User: A loop tryptophan juts from this site on the molybdopterin synthase catalytic subunit of an unclassified Candidatus Heimdallarchaeota. How does this 88-residue minibinder meet it?

Target: MKYNGWIAKVNSITLENIINDLDDDLKIGAITTFSGIVREISDTEVKRVVQIEIEAWEERADESMKRIAEEIGKKFKLLGVRIVHIEGEIKLGEAIVFVVLASIHRKEAFDALEEIIHAYKTKSPVWKKEIYEDGSSNWITTAKN

Starting binder: MEEIEITEEELEKAAESIEKTIEVARKIQKSERKIKEKSPKAKKVIDKLAEKIAEEFEYNPENNEKMAKIFREVVDVLRVAQKIAKKE

Structure prediction before any mutation:
């Protein structure tokens, strides 16, 4: 499958697994990846983040990730796309999302990556909650970052 | 056979906060999975119609009113699918 995306449970998948899920294609000249990581610094609170909780409307989020991969993969004529968003309780320093792009040259992948990141943050039924070291929490918006 | 457990009041309240939106999404997931487990034919109907709803409305998790509108459309699909499941 050339273009795909889905929701995965915490600790169920690695970046290497996703790269190896790409179709074999000897025209591939570049693999481009993005990983969103849980940071200790919050953009919205003056509190240390220790965990992110991701809630998803799972079936619709799966469909949405796949649709985004298909639309943008075709638009930029990519040789492969994988968008894998993690769901569950994600600890400080761990990945929230992986994006993997395969292309002939780097330019089309760099251009496509910007659009993919914007799309999955704004067009998928996925919600993100920051959990702070004092035990408090806050649902956050993802569109700017 | 159980009715869909999502009330009109809950659908209206989904627009009020992210917490309420997520609560309704969880209930929709639970109802959808029960129907799909019971009937492969109903599963195909749900998946096809929900995909068309997503094309028309686009999800926007930061817009609770838009999510509430989408929830109403999906609940209508689930009610149709439940009738199909009862006939099997």
């Amino acid at each position: 499958m050339k273009y795909n995306g889905w929701i995965a449970k915490v600790n169920s998948i690695t970046l290497e697994n996703i790269i190896n899920d790409l179709d074999d294609d000897l025209k591939i000249g570049a693999i481009t990846t993005f990983s969103g990581i849980v940071r200790e610094i919050s953009d919205t609170e003056v509190k240390r983040v220790v965990q992110i909780e991701i809630e998803a409307w799972e079936e619709r989020a799966d469909e949405s990730m796949k649709r985004i991969a298909e639309e943008i993969g075709k638009k930029f004529k990519l040789l492969g796309v994988r968008i894998v968003h993690i769901e569950g309780e994600i600890k400080l320093g761990e990945a929230i999302v992986f994006v993997v792009l395969a292309s002939i040259h780097r330019k089309e992948a760099f251009d496509a990556l910007e659009e993919i990141i914007h799309a999955y943050k704004t067009k998928s039924p996925v919600w993100k909650k920051e959990i702070y070291e004092d035990g408090s929490s806050n649902w956050i918006t993802t569109a700017k970052n | 056979m159980e009715e869909i457990e999502i009330t009109e009041e809950e659908l209206e309240k989904a627009a009020e906060s992210i917490e309420k939106t997520i609560e309704v999404a969880r209930k929709i997931q639970k109802s959808e999975r029960k129907i799909k487990e019971k009937s492969p034919k109903a599963k195909k109907v749900i998946d096809k119609l929900a995909e068309k709803i997503a094309e028309e409305f686009e999800y926007n998790p930061e817009n609770n009113e838009k999510m509430a509108k989408i929830f109403r459309e999906v609940v209508d699909v689930l009610r149709v699918a439940q009738k199909i499941a009862k006939k099997e």

Reply: Binder helices 2 and 4 surround that tryptophan, target W57. Helix 2 also covers target W127 and W139, while helix 3 faces target R60 and R67. All structures and binding effects here are computed, not measured. Each mutant is compared with the reference, the best design so far.

User: Determine whether binding rises after I28L/E58G in the binder.

Reply: Yes, predicted binding rises, and this mutant becomes the reference. On helix 2, L28 rests against target W57 as isoleucine did. The loop glycine gives up a salt bridge to target K123, and binder E55 stops packing against target R67. These contacts don't explain the gain.

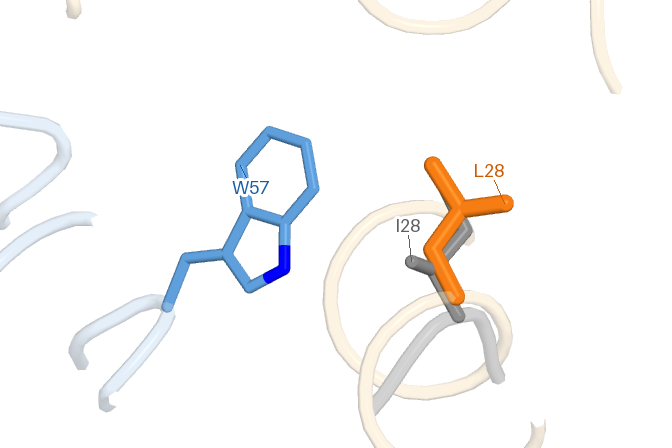
I28L beside target W57, with the old side chain gray, the new one orange and the target blue. Each close-up shows one of several predicted models, with close polar atoms joined by dashes; the text follows the consensus of the predictions, so the two can differ.

User: Say we engineer in A25G/E32K. Gain, loss, or no real change?

Reply: A large predicted loss, with no reliable placement of the binder. In the reference, helix 2 sets A25 against target W57 and W127 and pairs E32 with target R60. Glycine may loosen the helix, and lysine may repel that arginine.

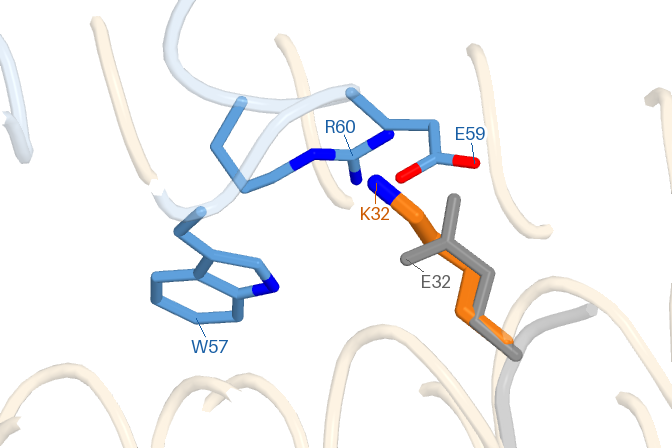
E32K laid onto the reference pose, with target W57, E59 and R60.

User: Would you expect F71M/V74E/V80I to help the binder engage?

Reply: Yes, it should help, and all three helix 4 mutations carry forward. M71 and E74 preserve contact with target W57, though binder Y59 loses it, and position 80 stays off the interface. E74 adds a salt bridge to target R60, a plausible but unisolated contribution.

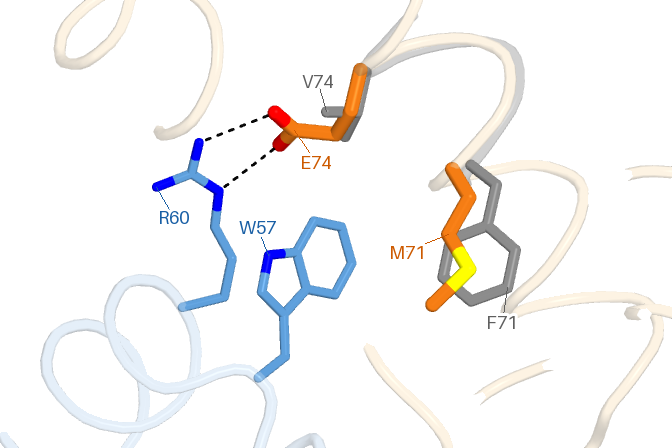
V74E and F71M with target W57 and R60.

User: Does binding rise after R26N/E32T/M67R?

Reply: No, predicted binding falls sharply. Helix 2 loses salt bridges to target E55 and R60. On helix 4, M67 lay against target W57 and W127, whereas arginine finds no lasting contact, perhaps because its charge suits that nonpolar spot poorly. Binder P61 also loses its backbone hydrogen bond to target W127.

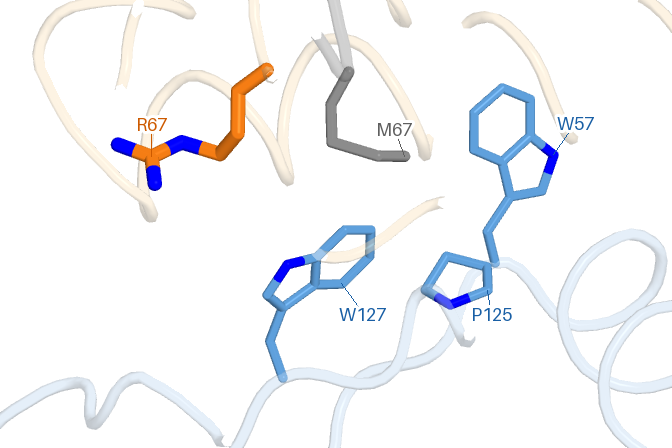
M67R with target W57, P125 and W127.

User: Suppose we introduce I18L/Y59F. Gain, loss, or no real change?

Reply: A predicted loss. On helix 2, L18 still covers target W127 and W139. In the loop, F59 keeps target R60 and P125 and gains W57, but leaves S64 and S124. The tyrosine hydroxyl may suit those serines better.

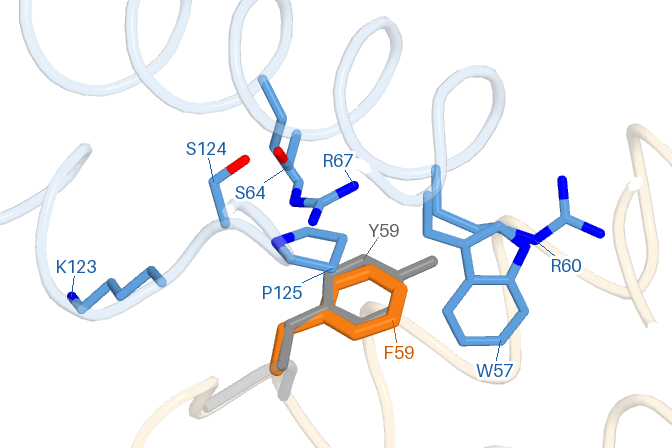
Y59F with target W57, R60, S64, S124 and P125.

User: Would you expect L28Y/I70L to help?

Reply: No, it should greatly hinder engagement. Binder Y28 keeps target W57 and adds a hydrogen bond to R60, but position 70 on helix 4 loses its hold on W57. Side-chain shape around this ring may matter more than an added polar bond.

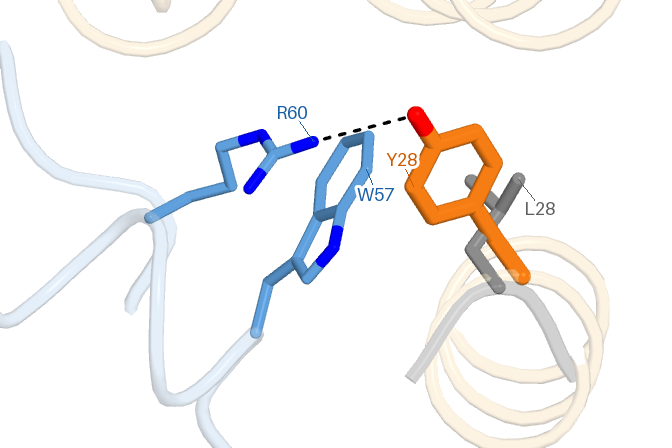
L28Y with target W57 and R60.

User: Determine whether binding rises after A50S/E51K/K66E.

Reply: No, it stays flat in the prediction, so the reference stands. On helix 3, S50 trades packing for a hydrogen bond with target R60, while K51 forfeits a salt bridge to target R67. These effects may cancel. Position 66 on helix 4 has no stable contact either way.

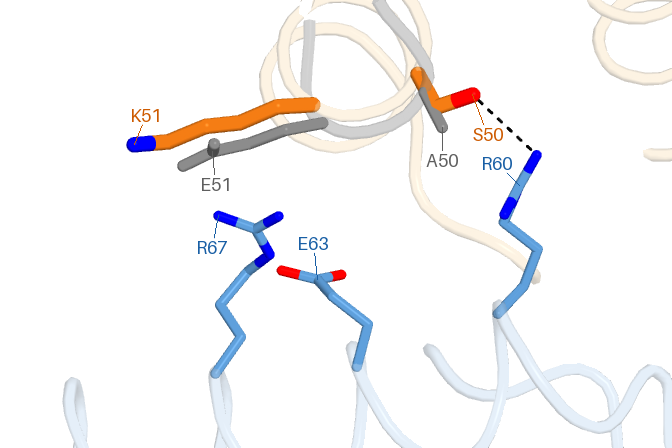
A50S and E51K with target R60, E63 and R67.

User: Say we make only A50S/E51K. Gain, loss, or no real change?

Reply: No real change is predicted. Binder S50 sits against target R60 much as alanine did, and K51 leaves target R67 to graze E63. The lost salt bridge seems dispensable here.

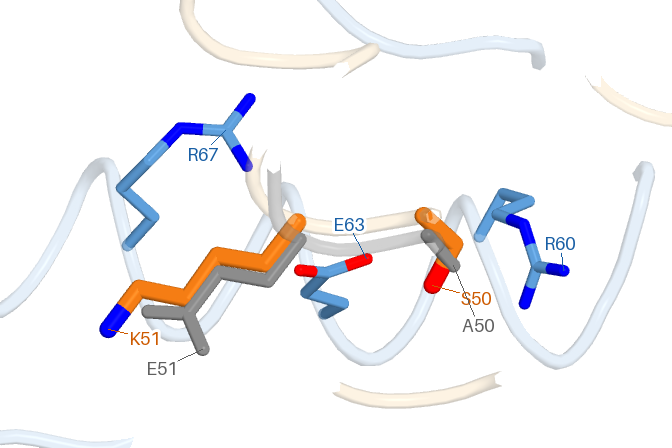
A50S and E51K near target R60, E63 and R67.

User: Should T21P/G58E help the binder engage?

Reply: No, it is expected to hinder engagement severely. Binder E58 regains its salt bridge to target K123, but P21 only skims target W127, where threonine sat snugly. Proline lacks a backbone amide hydrogen and may distort helix 2.

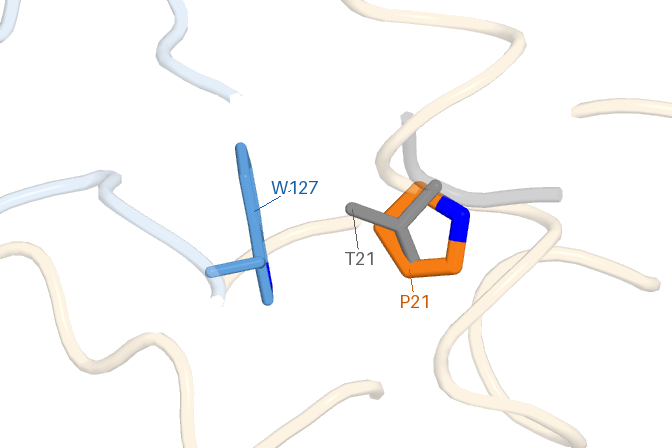
T21P beside target W127.

User: Does binding rise with I18P/E62Y/E74M?

Reply: No, modelled binding stays level. Binder P18 keeps target W139 but loses W127. Loop residue Y62 exchanges hydrogen bonds to the target backbone for broader packing along I140 to A143. Binder M74 retains target W57 without the R60 salt bridge. The added packing may offset the losses.

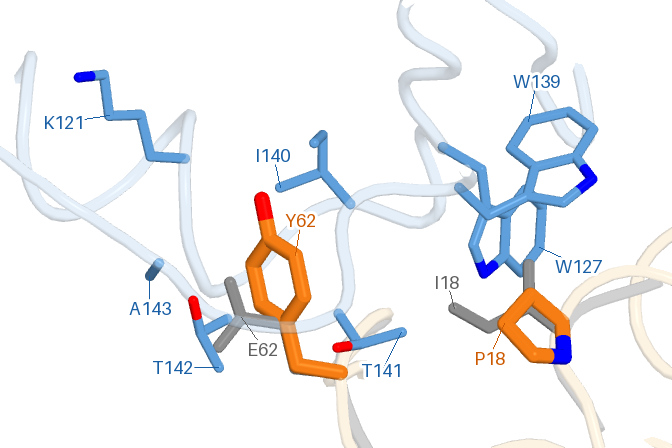
E62Y and I18P with target W127, W139 and I140 to A143.

User: Say we engineer in E19L/R33K/A50S. Gain, loss, or neither?

Reply: A large computed loss. On helix 2, L19 touches target W139 but cannot hydrogen-bond to it as glutamate did, and K33 pairs with target E58 where arginine also reached E59. Binder Q29 slips off target W57, while S50 stays against target R60. The lost polar contacts may matter, although binder K36 picks up target E59.

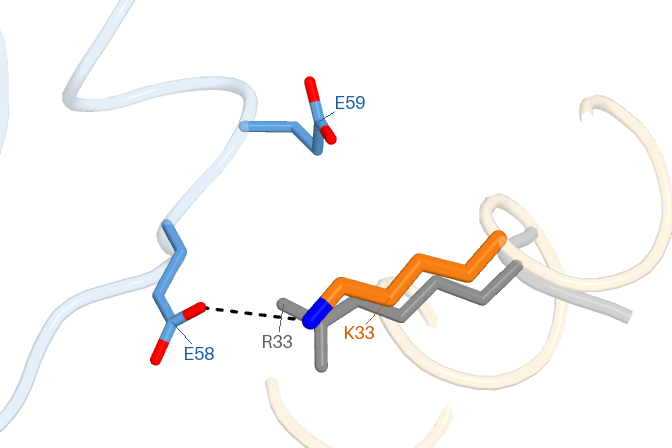
R33K with target E58 and E59.

User: Would you expect R26A/K36M to help?

Reply: No, it should hinder engagement. Both helix 2 positions lose contact. M36 removes a positive charge near target R60, but A26 drops the salt bridge to target E55, which probably costs more than that relief returns.

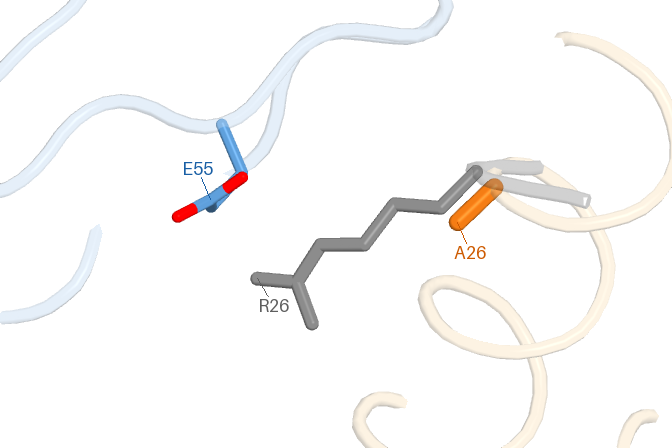
R26A beside target E55.

User: Determine whether binding rises after E32N/M67I.

Reply: No, it is predicted to fall steeply. Neutral binder N32 cannot form the salt bridge to target R60. Binder I67 leaves target W57 and only brushes W127, suggesting that a branched side chain lacks methionine's reach. Either mutation could be responsible.

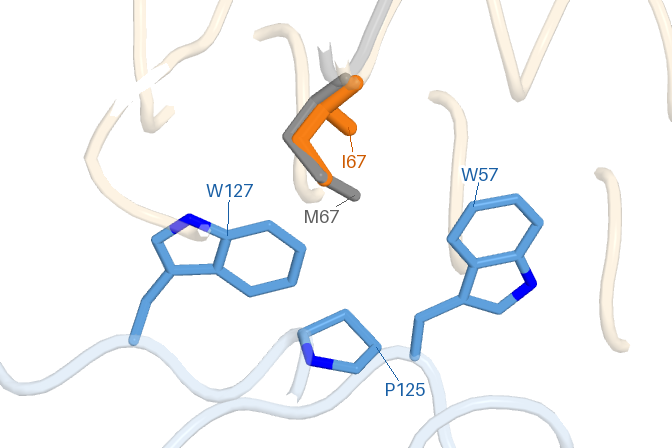
M67I with target W57, P125 and W127.

User: Suppose we make E32D/N60Q/E62Q. Gain, loss, or no real change?

Reply: No real change is expected. Binder D32 keeps the salt bridge to target R60, so charge may matter more than length there. In the loop, position 60 still grazes target T122, while Q62 stays against target T141 but loses the hydrogen bonds to T142 and A143.

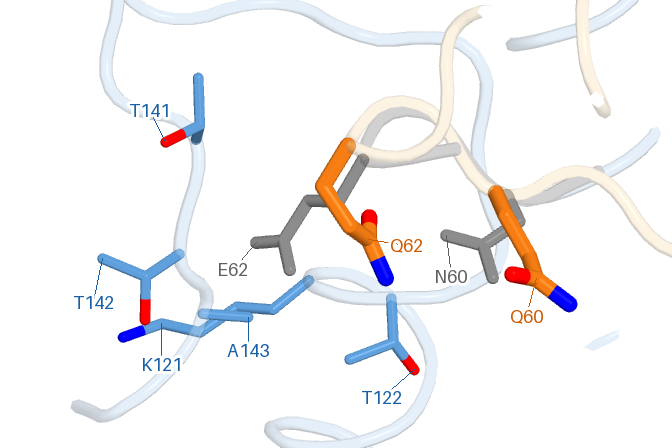
E62Q and N60Q with target T122, T141, T142 and A143.

User: Would you expect A50S/N64L to help?

Reply: Yes, it should help, and this mutant becomes the reference. Binder S50 remains against target R60, while L64 on helix 4 lightly meets target W127, which asparagine did not. Binder E32 and P61 gain packing against target E59 and T122, respectively. Earlier mutants with A50S brought no gain, which points to the nonpolar leucine without isolating it.

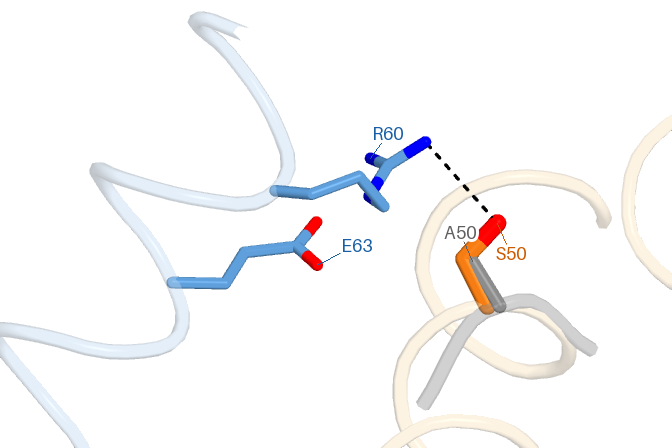
A50S with target R60 and E63.

User: Does binding rise after E51K/L64N/M71F?

Reply: No, computed binding drops heavily. Binder position 51 shifts its faint contact from target R67 to E63, N64 loses target W127, and F71 still meets target W57. Undoing two retained mutations may matter, but these small contact changes don't explain so large a drop.

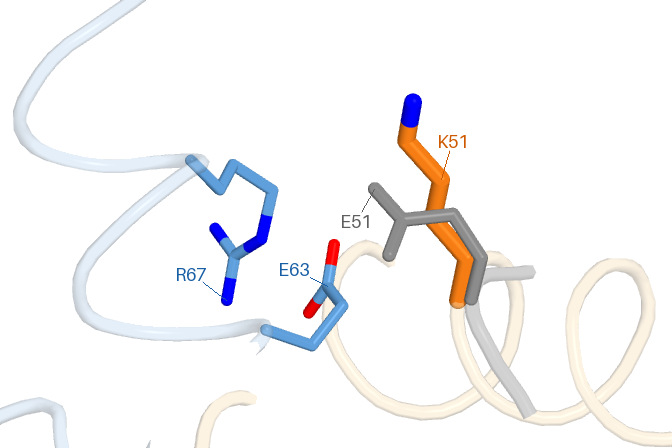
E51K with target E63 and R67.

User: Say we engineer in S50N/I70F. Gain, loss, or no real change?

Reply: A predicted loss. Binder N50 still lies against target R60, but F70 makes only glancing contact with target W57. The bulkier ring may fit poorly where isoleucine nestled.

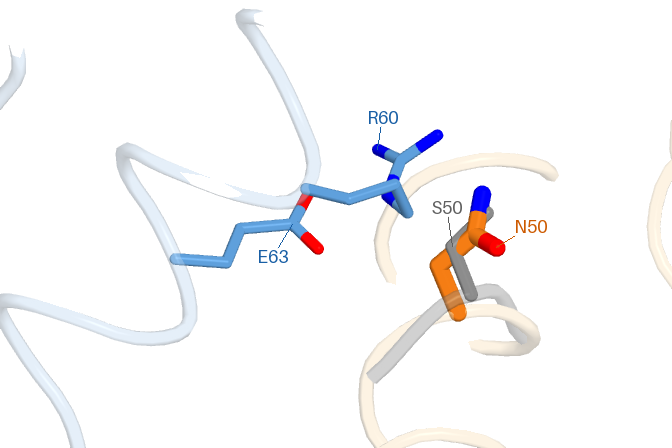
S50N with target R60 and E63.

User: Which design comes out best overall?

Reply: The one carrying I28L/A50S/E58G/N64L/F71M/V74E/V80I. It is predicted to bind far better than the start, with a confidently modelled interface.

Final binder: MEEIEITEEELEKAAESIEKTIEVARKLQKSERKIKEKSPKAKKVIDKLSEKIAEEFGYNPENLEKMAKIMREEVDVLRIAQKIAKKE

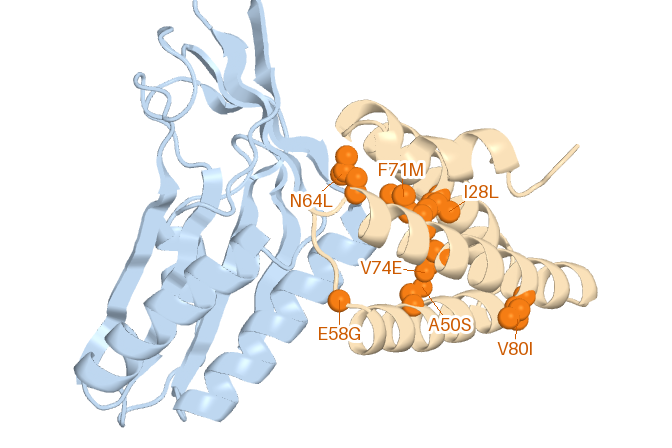
The final complex, with the target pale blue, the binder pale orange and side chains that differ from the start as orange spheres.

User: What does this target want from a binder?

Reply: The predictions favor well-fitted nonpolar cover for its tryptophans, though grouped mutations leave individual roles inferred. Binder A25, L28, M67, I70 and M71 surround target W57. Binder I18, T21, I22 and M67 cover target W127, with L64 at the edge and the P61 backbone supplying a hydrogen bond.

Around that core, they favor complementary polar groups: an acid at binder position 32 for target R60, arginines at 26 and 33 for target E55, E58 and E59, binder E19 for target W139, and binder Y59 near the target's serines. Binder positions 62 and 74 appear more tolerant.

They disfavor mutants that put proline at 21 or glycine at 25, strip helix 2 of its salt bridges, replace M67 or I70, or bring aromatic bulk to 28.